# Nanobody mutations against a Lentisphaerota acylphosphatase

The target was acylphosphatase from a Lentisphaerota bacterium.

Target sequence: MSPKNNVRREVYFSGQVQGVGFRYTVMRLAANREVTGFVRNLPDGRVQMIAEGASGEIDRLLDGIRDAMGGYVQDEETTEASATGEFLTFGVR

Starting nanobody (VHH), numbered sequentially along the chain: QVQLQESGGGLVQSGGSLRLSCAASRNISDFLIMGWYRQAPGNQRELVASIWLGGFTRYVDSVKGRFTISRDIAENTVYLQMNSLNPEDTAVYYCKGTALEGYEIEDYWGKGTQVTVSS

The two are predicted to dock like this:
Amino acid sequence: MSPKNNVRREVYFSGQVQGVGFRYTVMRLAANREVTGFVRNLPDGRVQMIAEGASGEIDRLLDGIRDAMGGYVQDEETTEASATGEFLTFGVR
Amino acid sequence: QVQLQESGGGLVQSGGSLRLSCAASRNISDFLIMGWYRQAPGNQRELVASIWLGGFTRYVDSVKGRFTISRDIAENTVYLQMNSLNPEDTAVYYCKGTALEGYEIEDYWGKGTQVTVSS
């Protein structure tokens, strides 16, 4: 595990994902992971998460989200790039 | 009602050290992420350091190696140890905590403590 090989994942969740405590759940799970970024509701009804960290940390965060909220999620779309390093916290927007 | 209160600010010479404390009026583990922010006159409030419930930390580049954020769960307190201070560190320092309230996410701020570094 190398912190210097951090990635950035932009994850879009579709389905019945707004108004069901999705962002609350993401924030709760992120508090115990070494990830930075944010989660927000989009006007089109999706939830967007941008997460930066080691690939394994983001994988474990996503696993937790799926375990807790998977019944509400119809689709997950992910784009991966190198981390920008722009985030110093994890928040809700 | 005050949930976070800072102390430990003051006047210090360049090169000196200060330790800021942020006392919580509730179990500090209720805060998912806590942080120290600072605001110099004429500037926007900026994040200085963050600490996750899980113990991970992040720092703005200008303080790396000089400042350390930490917490003492038993004392319900978050600290900012500030070493090798310079005049550019002069600011009001604020503690922030993000907590879950029912199914809502709330940010709490302290009132701030002044740090002044003289040359």

All structures and binding outcomes here came from computational predictions, not measurements.

## Round 1: F to Y at position 56, Y to Q at 103, E to Y at 104

This variant was predicted to bind far more weakly than the starting parent sequence and was dropped. The nanobody's F56, in CDR2, had rested against target loop residues R33 and E34, while CDR3 residues 103 and 104 only grazed target Y24. No reliable complex emerged, leaving the cause unclear.

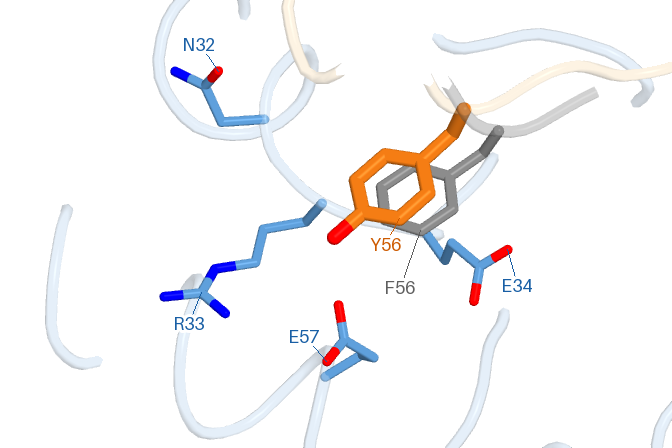
F to Y at position 56 near target R33 and E34, with the old side chain gray, the new one orange and target residues blue. Each close-up shows one of several predicted models, with close polar atoms joined by dashes; a bond that most other predictions lack is treated as absent in the text.

## Round 2: L to D at position 32, W to K at 52, L to F at 100

Predicted binding was far worse, with no dependable pose, and the parent sequence stayed. Nanobody L32 (CDR1) had covered target helix residues M27 and A31, and L100 (CDR3) had met Y24 and R28. W52 (CDR2) had touched target A31, T36 and T89 and hydrogen-bonded to the V35 backbone. Burying charges at 32 and 52 was plausibly costly.

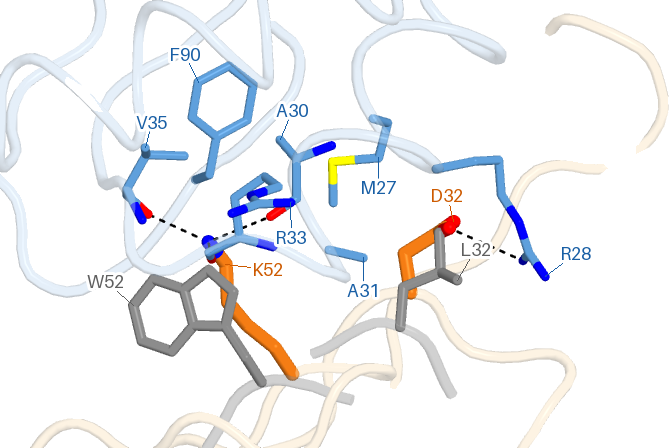
W to K at position 52 and L to D at 32, near target M27, A31 and V35.

## Round 3: L to Q at position 53, G to S at 54

These CDR2 mutations left predicted binding about the same and were not kept. Q53 added a backbone hydrogen bond to target A31, while S54 retained its own and touched N32. Nanobody L32 also reached target R28. However, nanobody F56 left target R33, and nanobody R58 lost its salt bridge to E34, perhaps offsetting the gains.

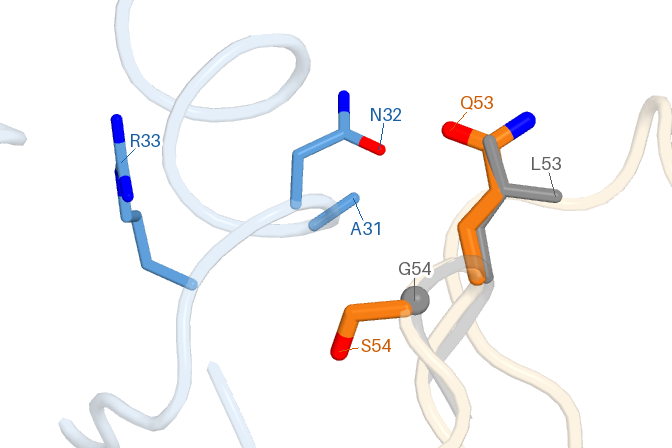
G to S at position 54 and L to Q at 53, beside target A31 and N32.

## Round 4: L to Q at position 53, R to K at 58

The pair was predicted to bind more tightly and became the parent sequence. Where leucine had only leaned on target A31, Q53 also bonded to its backbone and hydrogen-bonded to N32, which suited a polar amide. K58, also in CDR2, gave up the E34 salt bridge but kept target L88 and added T36. Nanobody L32 gained target R28. Neither mutation could be credited alone.

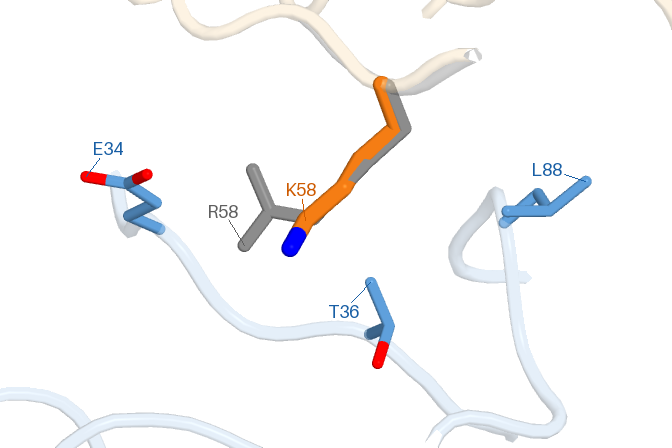
R to K at position 58 near target E34, T36 and L88.

## Round 5: S to D at position 50, L to M at 100, I to V at 105

The parent sequence stood, as this trio was predicted to bind much worse and gave no trustworthy pose. Nanobody S50 (CDR2) had hydrogen-bonded to the target's L88 backbone, L100 had met Y24 and R28, and I105 (CDR3) had lain against Y24, M27 and V92. A carboxylate may have fitted poorly in the serine's place.

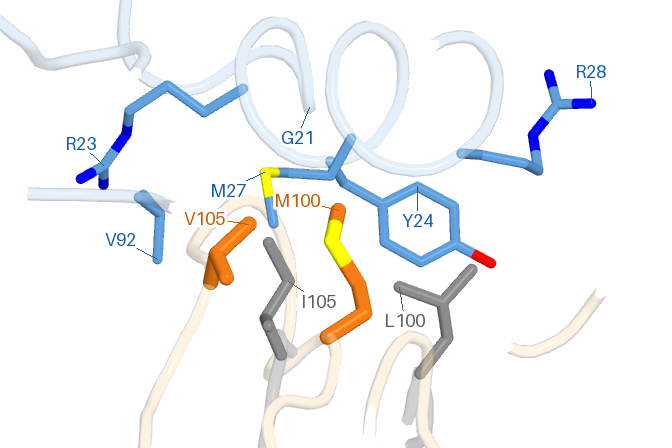
I to V at position 105 and L to M at 100, near target Y24, M27, R28 and V92.

## Round 6: I to L at position 33, Y to F at 103, I to L at 105

These conservative mutations were predicted to bind far more weakly and were discarded. Nanobody I33 (CDR1) and I105 had both pressed on target M27, with I33 also reaching F90. Leucine branches differently and might have disturbed either fit, though no credible pose showed how.

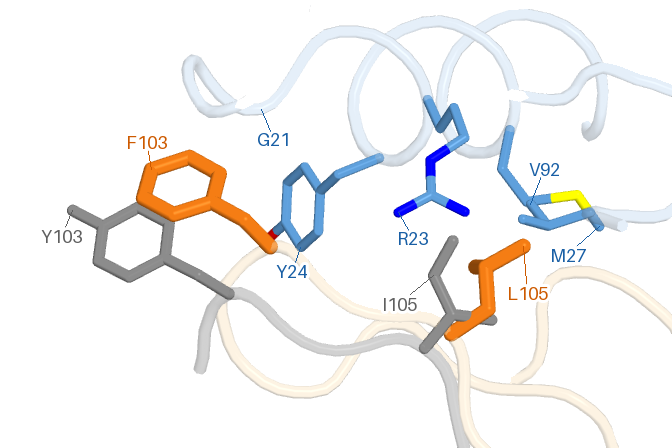
I to L at position 105 and Y to F at 103, overlaid on the parent pose near target Y24, M27 and V92.

## Round 7: S to L at position 50, F to K at 56, Y to I at 103

Predicted binding fell sharply, so the parent sequence remained. The complex could not be modelled reliably. Leucine lacked the hydroxyl that nanobody S50 offered the target's L88 backbone, and lysine put a positive charge near target R33, either of which could have hurt.

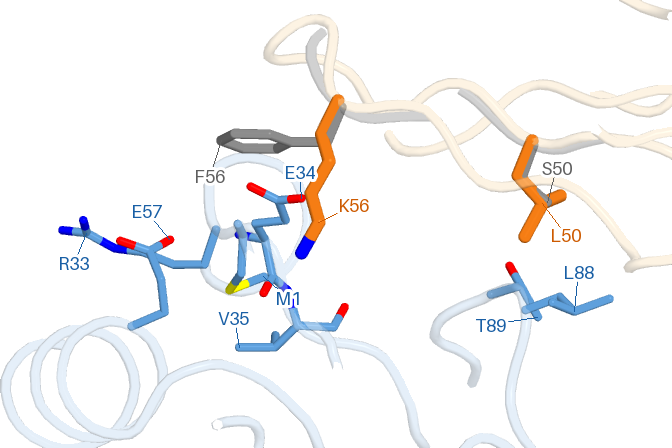
F to K at position 56 and S to L at 50, overlaid on the parent pose near target R33, E34 and L88.

## Round 8: L to I at position 100, G to R at 102

This CDR3 variant was predicted to bind about as well as the parent sequence, which was retained. I100 held target Y24 but lost R28. R102 made no stable contact, whereas glycine's backbone had hydrogen-bonded to Y24. Both lost contacts therefore seemed dispensable.

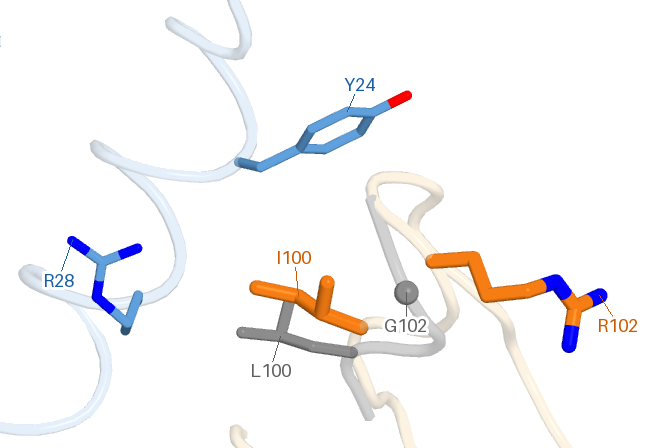
L to I at position 100 and G to R at 102, near target Y24 and R28.

## Round 9: I to L at position 33

On its own, this mutation was predicted to bind far worse and was rejected. The nanobody lost its well-defined pose despite unchanged side-chain size. Its contact with target M27 and F90 apparently depended on isoleucine's beta-branched shape, and this mutation could have accounted for round 6.

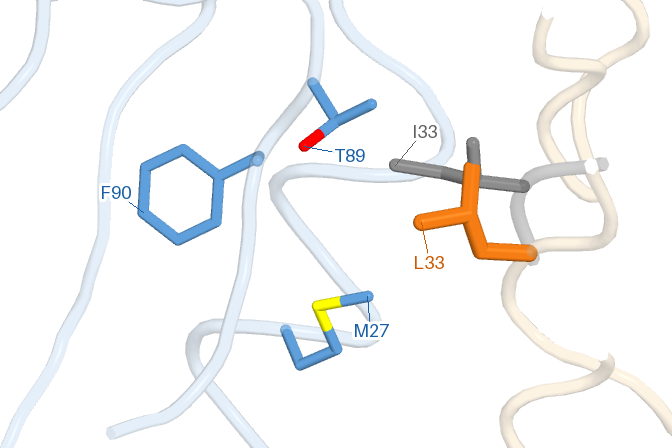
I to L at position 33 near target M27, T89 and F90.

## Round 10: S to G at position 50, W to F at 52

Much weaker binding was predicted, without a convincing pose, and neither mutation was kept. Both removed a side-chain hydrogen-bond donor: nanobody S50 had bonded to the target backbone at L88, and W52 at V35. Their separate effects were unresolved here.

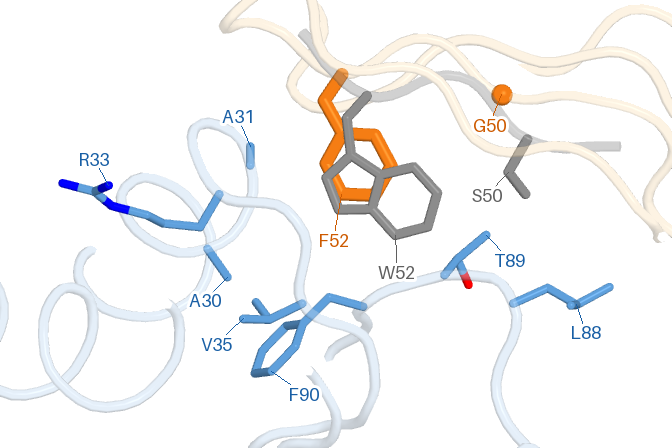
W to F at position 52 and S to G at 50, near target A31, V35 and L88.

## Round 11: S to W at position 50, Y to R at 59, Y to H at 103

This set was predicted to bind far worse than the parent sequence and was set aside. Nanobody Y59 (CDR2) and Y103 had only brushed target L88 and Y24, respectively. Crowding from tryptophan in the small S50 site seemed the likelier problem, but no reliable pose confirmed it.

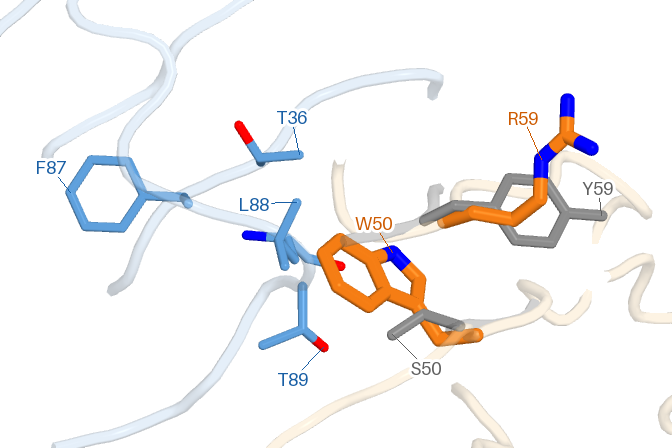
S to W at position 50 and Y to R at 59, overlaid on the parent pose near target T36, L88 and T89.

## Round 12: W to K at position 52, Q to L at 53, Y to G at 103

A large loss in predicted binding left the parent sequence in place, and the pose was uncertain. Leucine could not repeat the nanobody's Q53 hydrogen bond to target N32. As in round 2, lysine replaced the broad ring against target A31 and T89 with a flexible, charged chain, probably a poor match.

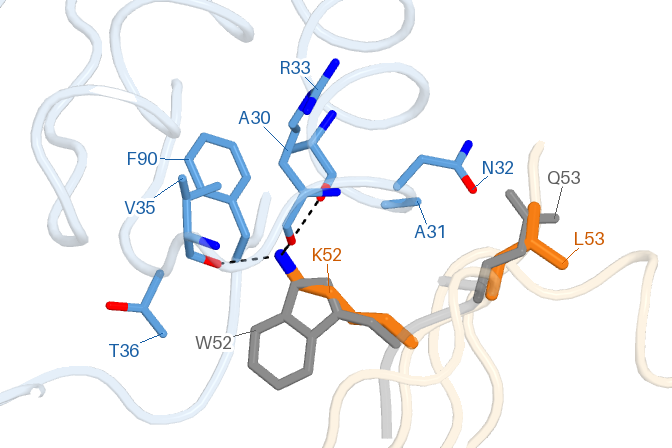
W to K at position 52 and Q to L at 53, near target A31, N32 and V35.

## Round 13: W to F at position 52, Q to L at 53

Predicted binding was essentially unchanged, and the parent sequence stayed. F52 kept target A31 and T89 but lost T36 and the V35 bond. L53 retained only its backbone bond to A31. Nanobody K58 gained a salt bridge to target E34, possibly compensating. Phenylalanine's tolerance here cast suspicion on the position 50 mutation in round 10.

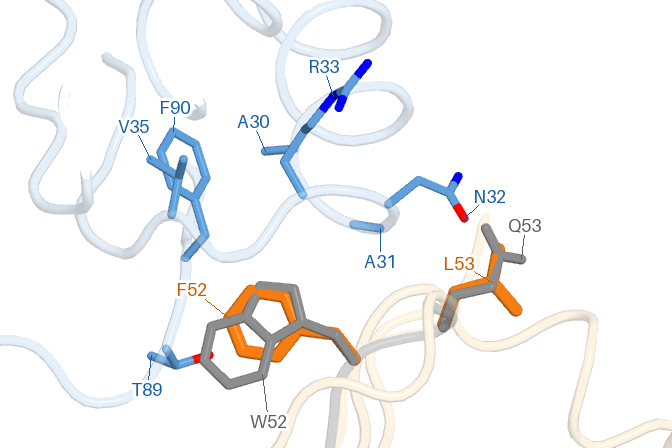
W to F at position 52 and Q to L at 53, near target A31, N32 and T89.

## Round 14: L to R at position 32, G to S at 54, K to I at 58

The variant was predicted to bind much more weakly, lacked a settled pose and was dropped. Nanobody L32 had contacted target M27, R28 and A31, so arginine may have been repelled by R28. Serine at 54 had been tolerated in round 3, but replacing K58, against target T36 and L88, could also have contributed.

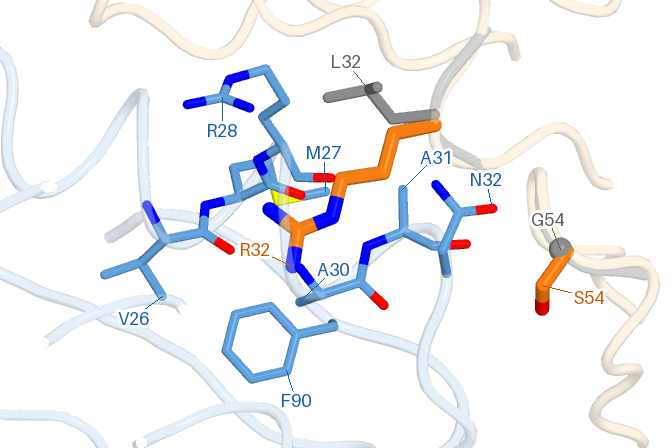
L to R at position 32 and G to S at 54, overlaid on the parent pose near target M27, R28 and A31.

## Round 15: Y to F at position 59

With this hydroxyl removed, the nanobody was predicted to bind better and became the parent sequence. Either ring only skimmed target L88, so the contacts did not explain the gain.

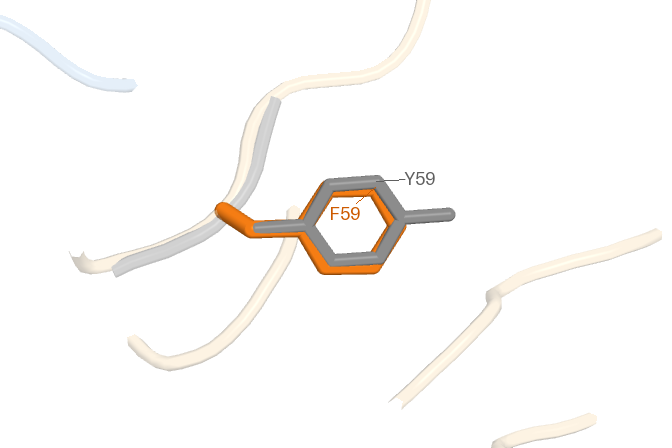
Y to F at position 59, with no target residue close enough to be drawn.

## Round 16: F to L at position 31, Y to N at 103, I to V at 105

Tighter binding was predicted, and all three mutations entered the parent sequence. Nanobody position 31 (CDR1) still had no stable target contact, N103 still grazed target Y24, and the smaller V105 kept Y24, M27 and V92. Nanobody G102 lost its Y24 bond. The contacts offered no clear reason for the improvement, but valine now looked an unlikely culprit in round 5.

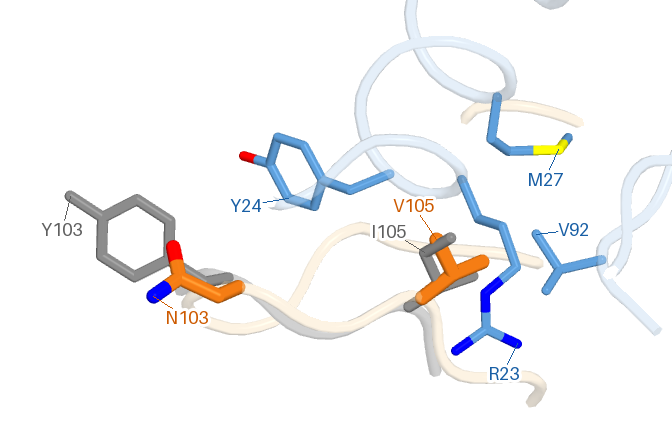
I to V at position 105 and Y to N at 103, near target Y24, M27 and V92.

## Round 17: Q to T at position 53

Threonine was predicted to bind worse and was not adopted. It kept the target A31 contacts but, being shorter, missed the N32 hydrogen bond. Nanobody I33 gained target A31, while F56 lost R33. The missing bond may have contributed, although round 13 had lost it without penalty amid other changes.

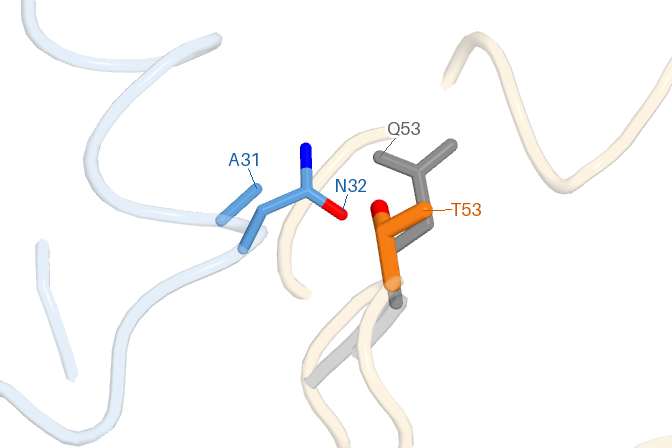
Q to T at position 53 beside target A31 and N32.

## What the predictions favored

The best design came from round 16 and was predicted to bind far better than the start, with a confidently modelled interface. It carried L31, Q53, K58, F59, N103 and V105.

Its sequence: QVQLQESGGGLVQSGGSLRLSCAASRNISDLLIMGWYRQAPGNQRELVASIWQGGFTKFVDSVKGRFTISRDIAENTVYLQMNSLNPEDTAVYYCKGTALEGNEVEDYWGKGTQVTVSS

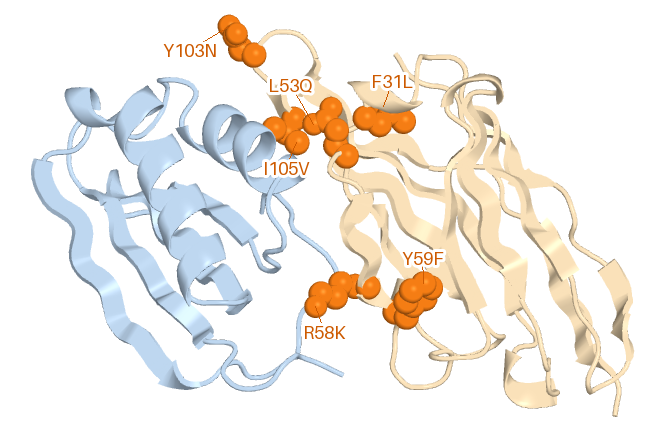
The whole final complex, with the target pale blue, the nanobody pale orange and mutated side chains as orange spheres.

Against the target's Y24 to A31 helix and nearby F90 and V92, the predictions favored aliphatic nanobody residues: L32, I33, leucine or isoleucine at 100, and valine or isoleucine at 105. In CDR2, they favored S50 bonding to the target's L88 backbone, an aromatic at 52 over A31 and T89, G54 bonding to A31, and glutamine over threonine at 53 near N32. Nanobody F56 covered target R33 and E34, while K58 and framework residues L47 and V60 lay against target L88. At the edge, F59 beat tyrosine.

The clearest thing to avoid was leucine at nanobody position 33. Charges at 32 or 52 and every replacement tried at 50 also accompanied large predicted losses, though always alongside other mutations.